Changes to a minibinder against 1,2-phenylacetyl-CoA epoxidase subunit D

The target was subunit D of bacterial 1,2-phenylacetyl-CoA epoxidase.

Target sequence: MSDAPTTNERLESVWRALATVSDPEIPPLSVVDLGVIPDVFMDGRTVVVQMTPTFAGCPALDVMRKNIAEAVGLAGFDEVRVDVVYDPPWTSDRISEAGRGKLKAFGLAPPGKNCGGGRVTMESLSQAACPFCDSRDTTMESMFGPTLCRAIHYCNACRQSFEQFKPV

Starting binder, the first template: NKRRRKIRRFLRKYRRLIKKGYRYRKKKGPEAFEYFLKFMVRILKNEFPGFSREELLEELKAFLA

Folding the sequences together gives this model.
Amino acid sequence: MSDAPTTNERLESVWRALATVSDPEIPPLSVVDLGVIPDVFMDGRTVVVQMTPTFAGCPALDVMRKNIAEAVGLAGFDEVRVDVVYDPPWTSDRISEAGRGKLKAFGLAPPGKNCGGGRVTMESLSQAACPFCDSRDTTMESMFGPTLCRAIHYCNACRQSFEQFKPV
Amino acid sequence: NKRRRKIRRFLRKYRRLIKKGYRYRKKKGPEAFEYFLKFMVRILKNEFPGFSREELLEELKAFLA
């Protein structure tokens, strides 16, 4: 009988479970959308999920690790290991197009494409499009919002403040 | 010393934003302050790749003093 799932079918099941695990600060945004999962593989009976923290010393790291293990366990995998890896380093360029759309729908300006990692500049930080009206006539008010990964801008066109997910 | 003038000019250009971020992060405690320093040094390294991270951090700390 060939009713048992293949390794590929099991790994697809893991990826579906991971898509339900949210960034604790941005609930619509999954760890898959965020691009913090470089690889998933089987090591014997153990599902190994590799995770790259968005920034060294990220306070949400332990919460995400716990939620990943929990979601994969609920998907029917008895042995789950979440490994934190630092190579390649995460940058905001890893955020998927779907993730960028979810950020915008949530009212956050997405980070600019090709602006992450070693490309972050004061200019790229300052040039955020308003997530509500798409105007680029915006002014950065603060490099830091209520959380570490956000900046605060003002849209001069529609006269609203908005947060940006910073390019990093 | 003359070599570092462009770093100081850059920091002065963005003085309001940098000092506002410094004051906010300093009040939030040492982890938040270290994040601010690392983020600023990353920006400075990208703007001035010919300087070491140590040189850039030195200039940033002097600017904030």

All structures and binding outcomes here were predicted from modelled interfaces, not measured.

1. The binder received L to D at position 17 and F to S at position 36. L17, in helix 1, had packed against target M140 and M143, and F36, in helix 2, against F144. Predicted affinity fell. No reliable pose emerged, but polar side chains probably suited this greasy patch poorly.

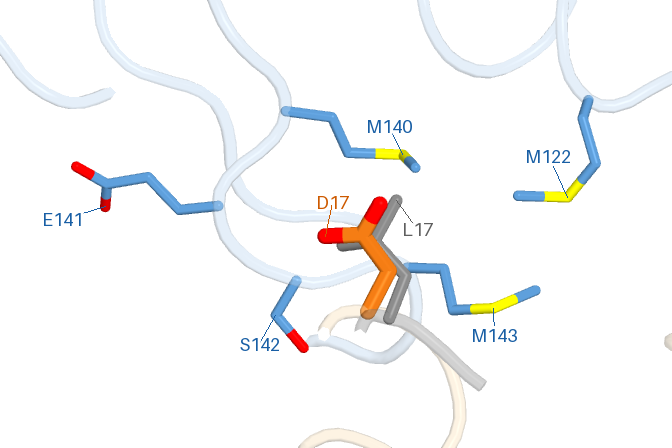
L to D at position 17 (old side chain gray, new orange), with target M122 and M140 to M143 in blue. Each close-up shows one of several predicted models, with close polar atoms joined by dashes; some don't hold up in repeat predictions, and the text doesn't count them.

2. L to Y at position 17 accompanied F to S at position 36, replacing the same partners of target M140, M143 and F144. The predicted binding outlook was strongly negative. The pose was uncertain, but with S36 common to both variants, bulky tyrosine seemed even less welcome than aspartate.

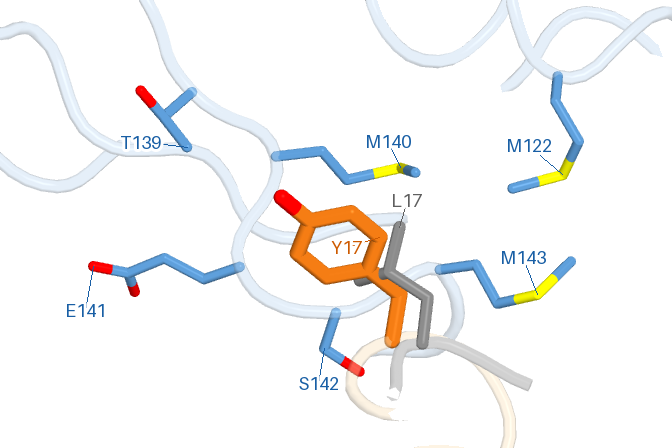
L to Y at position 17, with target M122 and T139 to M143.

3. G to Y at position 21 came with R to S at position 42. G21, in helix 1, had grazed target F144, while R42, in helix 2, lay against target F55. For modelled binding, the pair was very detrimental. The binder could not be placed reliably; perhaps the ring crowded the interface, or serine left a gap.

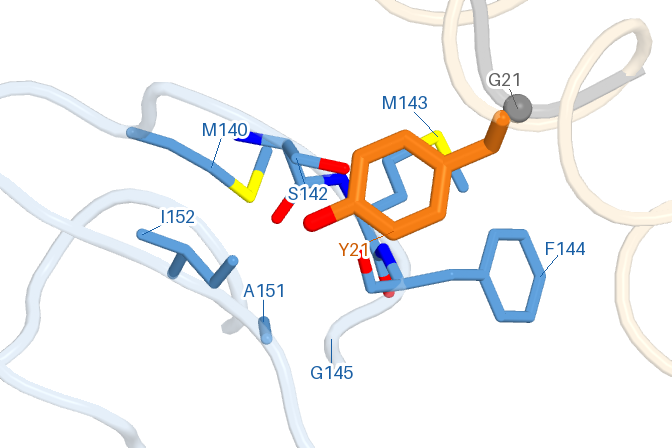
G to Y at position 21, overlaid on the template's pose, with target residues including S142 to G145.

4. Helix 2 took N to Y at position 46 and E to S at position 47. N46 had hydrogen-bonded to the target backbone at G118 and V120, and E47 had brushed T121 and M122. This variant was expected to bind worse. Y46 packed against target V120 and L125, and S47 skimmed M122 and M143. That packing probably did not repay the loss of N46's bonds and of binder Y24's bond to target G145.

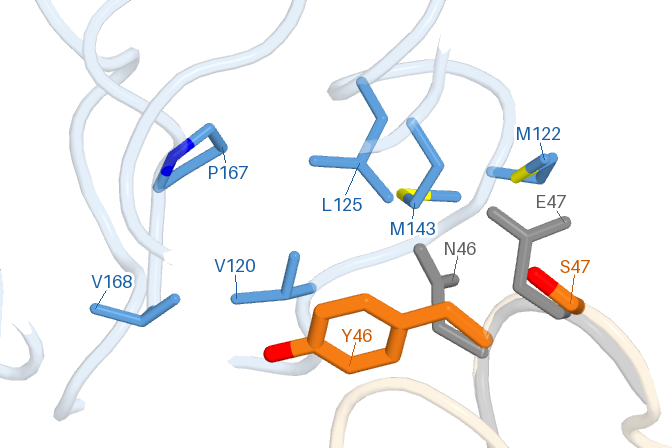
N to Y at position 46 and E to S at position 47, the old binder overlaid on the new pose, with target residues including V120, M122 and L125.

5. L to F at position 17 and N to D at position 46 replaced the leucine on target M140 and M143 and the amide bonded to G118 and V120. Computed affinity dropped sharply. There was no dependable pose, though phenylalanine may have been too large, and aspartate lacks asparagine's hydrogen-bond donor.

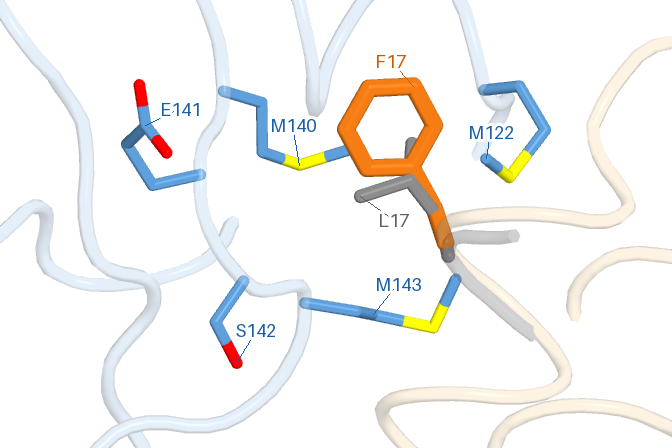
L to F at position 17, with target M122 and M140 to M143.

6. Y to R at position 14, in helix 1, was paired with E to L at position 47. Y14 had rested on target M122, and E47 had grazed T121 and M122. The binding forecast was much poorer. The pose was unresolved; losing aromatic cover for the methionine was one possible cause.

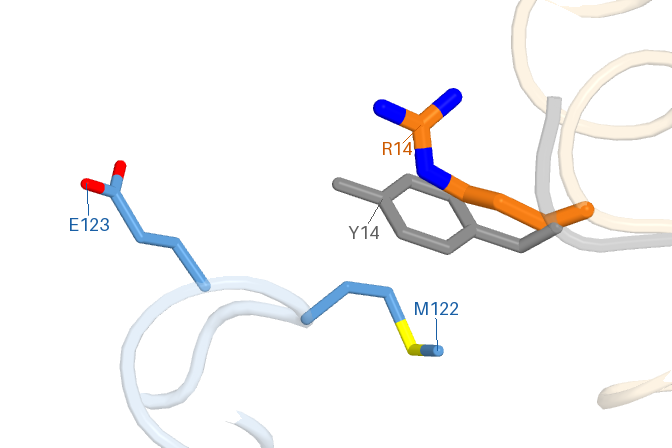
Y to R at position 14, overlaid on the template's pose, with target M122 and E123.

7. Y to I at position 14 and L to H at position 17 altered the side chains covering target M122, M140 and M143. The combination was detrimental to predicted binding. Without a trustworthy pose, I could only suspect that smaller isoleucine and more polar histidine matched these methionines less well.

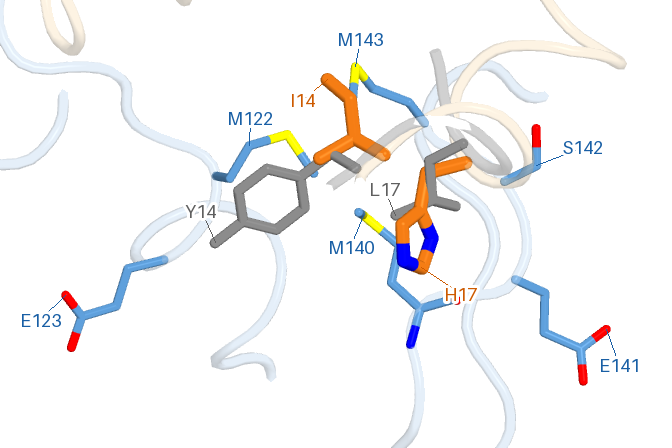
Y to I at position 14 and L to H at position 17, with target residues including M122, M140 and M143.

8. Helix 1 took G to D at position 21 and Y to K at position 24. G21 had just reached target F144, while Y24 had packed on it and bonded to the G145 backbone. The binder was predicted to bind better, and this became the template. Both new residues hydrogen-bonded to target S142, and D21 also to the M143 backbone. These polar contacts apparently outweighed losses elsewhere, including binder Y35's bond to target L148.

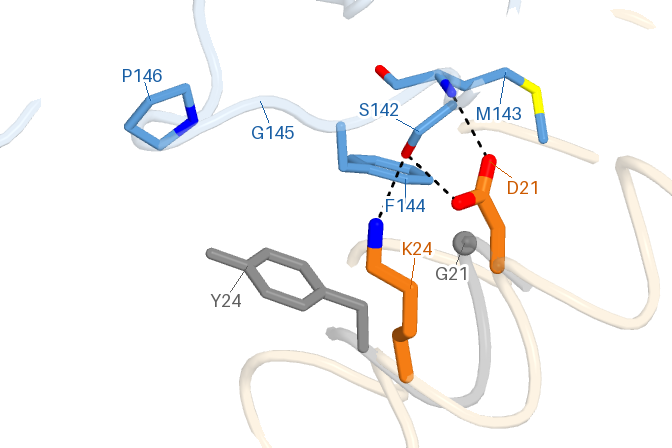
G to D at position 21 and Y to K at position 24, with target S142 to P146.

9. D to V at position 21 came with R to S at position 42. D21 had bonded to target S142 and M143, and R42 in this template lay on V120. Modelled affinity was greatly reduced. No pose was convincing; valine's inability to keep those bonds may have mattered, as may the shortening at 42.

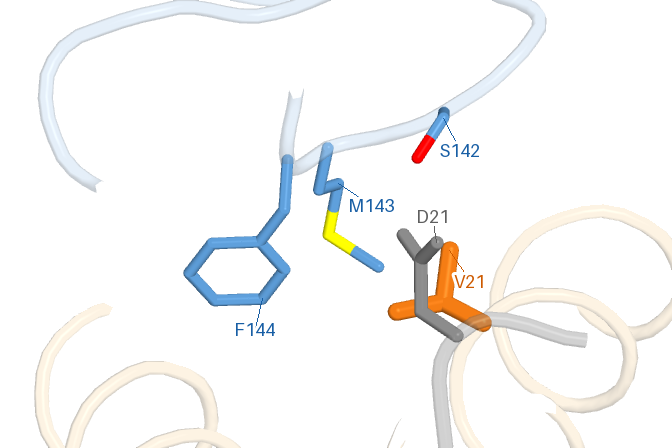
D to V at position 21, with target S142, M143 and F144.

10. D to I at position 21 and K to V at position 24 replaced both hydrogen-bond partners of target S142. The computed outlook for binding was far worse. Placement was uncertain, but branched hydrocarbons presumably left the serine hydroxyl unsatisfied.

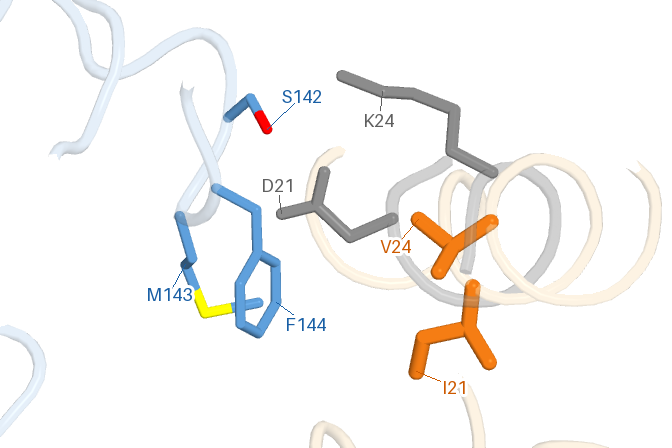
D to I at position 21 and K to V at position 24, overlaid on the template's pose, with target S142 to F144.

11. F to L at position 39, in helix 2, joined E to S at position 47. F39 had contacted target V120, L125, M143, F144 and K166, and E47 had touched T121. As for predicted binding, the pair was harmful. L39 kept only F144 and K166, and S47 had no lasting contact, suggesting that the smaller side chains underfilled the site.

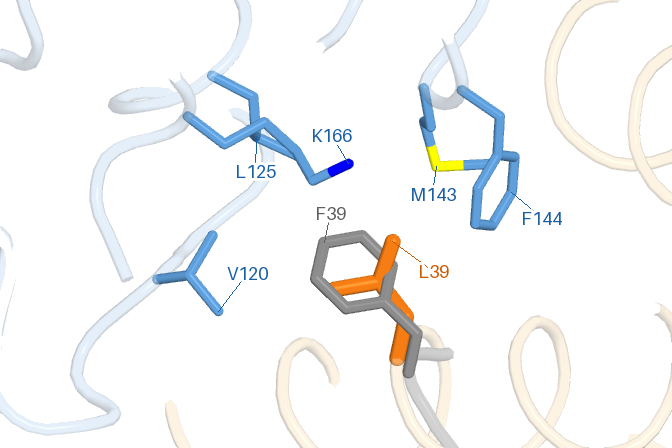
F to L at position 39, with target V120, L125, M143, F144 and K166.

12. D to W at position 21 and K to F at position 24 put aromatics where the binder had bonded to target S142 and M143. The variant was expected to bind far worse. It had no credible pose, and the rings probably added bulk without reproducing those bonds.

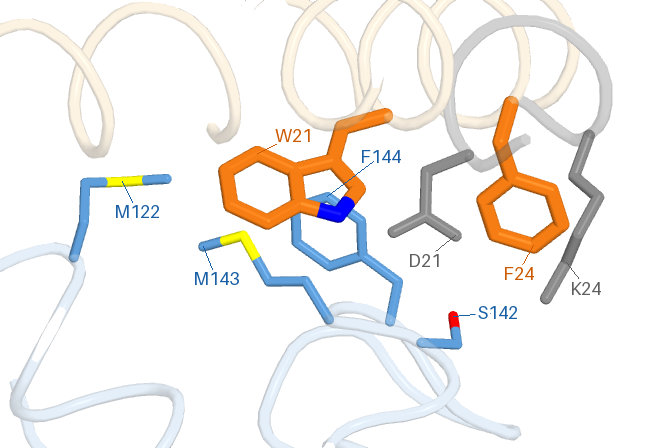
D to W at position 21 and K to F at position 24, with target M122 and S142 to F144.

13. D to N at position 21 accompanied Y to W at position 35. D21 had bonded to target S142 and M143, and Y35, in helix 2, had packed against F144 and L148. Predicted affinity fell steeply. With no reliable pose, either the lost charge or the larger ring could have been responsible.

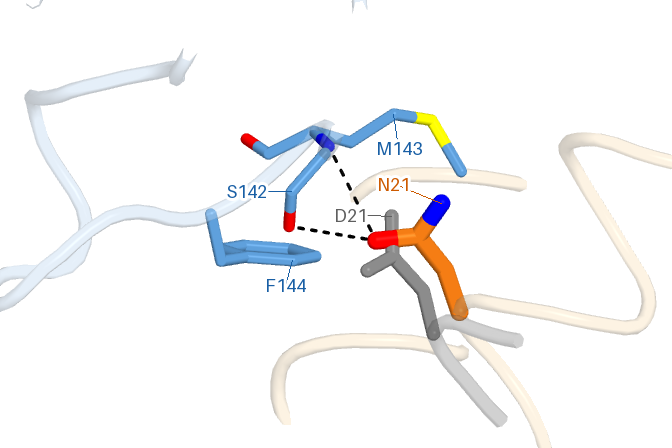
D to N at position 21, with target S142, M143 and F144.

14. Helix 1 received F to L at position 10 and R to M at position 25, which had touched target M122 and F144 respectively. The predicted binding outlook was positive, and both changes entered the template. Each kept its partner, while binder K24 and N46 gained bonds to the target backbone at F144 and G117 respectively. Uncharged methionine may have suited F144 better, though neither change was tested alone.

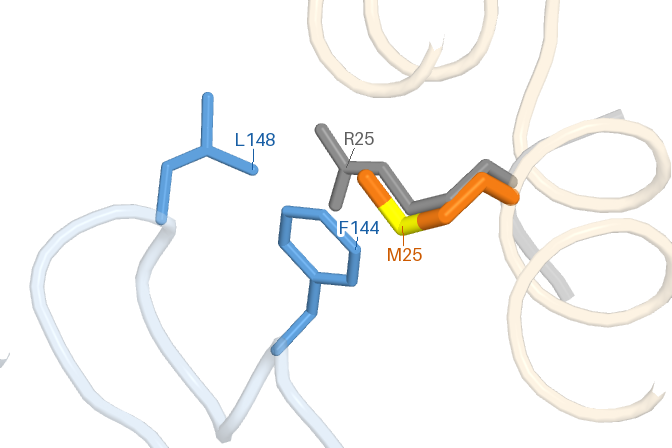
R to M at position 25, with target F144 and L148.

15. I to A at position 7 came with R to L at position 42. I7, in helix 1, had no persistent target contact, and R42 had only brushed target G117 and V168. For modelled binding, the pair was about neutral, and the template stayed. A7 made no contact and L42 packed on target F55; why the added packing brought no gain was unclear.

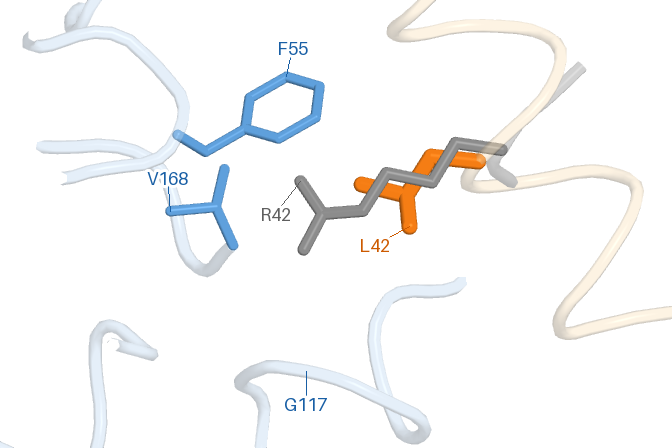
R to L at position 42, with target F55, G117 and V168.

16. I to V at position 18, in helix 1, joined R to K at position 42. I18 had grazed target M143, and R42 had grazed G117 and V168. The variant was predicted to bind about the same and was not kept. These glancing contacts persisted, as seemed reasonable for conservative changes.

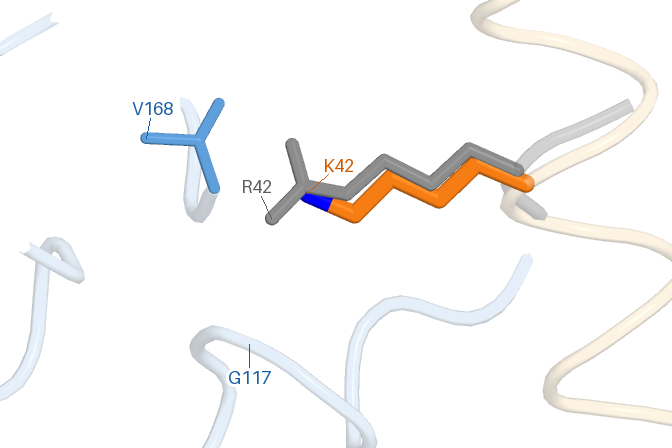
R to K at position 42, with target G117 and V168.

17. Helix 2 took F to L at position 36 and R to M at position 42. F36 had lain against target F144, while R42 skimmed G117 and V168. Computed affinity improved, making this the template. L36 retained F144, M42 packed against target F55, V120 and V168, and binder K38 reached F55, although binder L10 left M122. Flexible, nonpolar methionine plausibly bridged the hydrophobic patch, but L36 may have contributed.

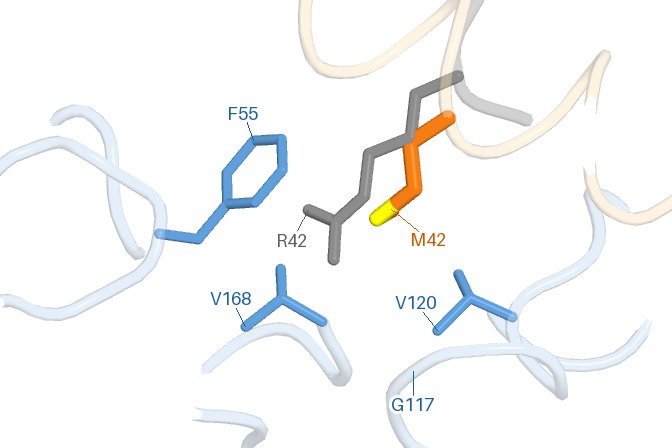
R to M at position 42, with target F55, G117, V120 and V168.

18. K to I at position 38 accompanied M to L at position 42. K38 had packed on target F55 and bonded to its backbone, and M42 had spanned F55, V120 and V168. The binding forecast was negative. I38 kept the packing without the bond, and L42 only grazed target F55 and G117, so both replacements probably fitted less well.

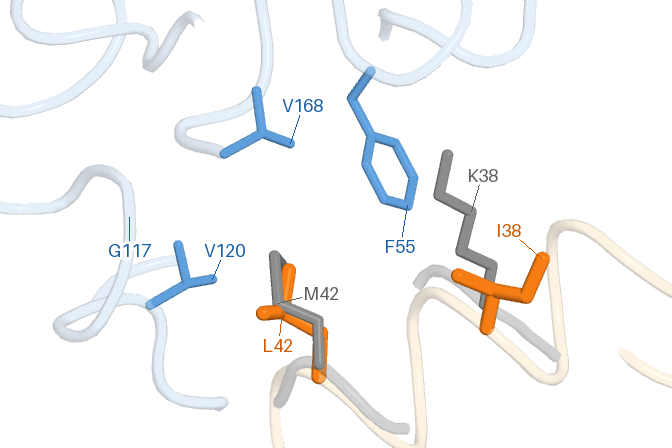
K to I at position 38 and M to L at position 42, with target F55, G117, V120 and V168.

The best design was variant 17, predicted to bind far better than the start, with a confidently modelled interface. It carried forward L10, D21, K24, M25, L36 and M42.

Final sequence: NKRRRKIRRLLRKYRRLIKKDYRKMKKKGPEAFEYLLKFMVMILKNEFPGFSREELLEELKAFLA

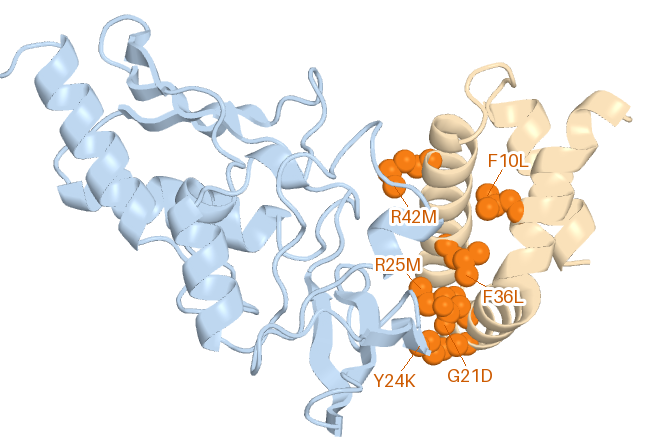
The final complex, target pale blue and binder pale orange, with side chains that differ from the start as orange spheres.

On binder helix 1, the predictions favored polar D21 and K24 together, bonding to target S142 and the neighbouring backbone. Around them sat hydrophobic packing: binder Y14 on target M122, L17 on M143, and M25 on F144. On helix 2, they favored Y35 and L36 against target F144, a broad aromatic at 39, and methionine at 42 across target F55, V120 and V168. Hydrogen-bond donors at binder positions 38 and 46 held the target backbone.

Since every change came paired, the individual warnings remained inferences. The predictions argued against hydrophobic replacements at 21 and 24, rings or charge at 17, serine at 36 or 42, a smaller side chain at 39, and giving up Y14 or N46.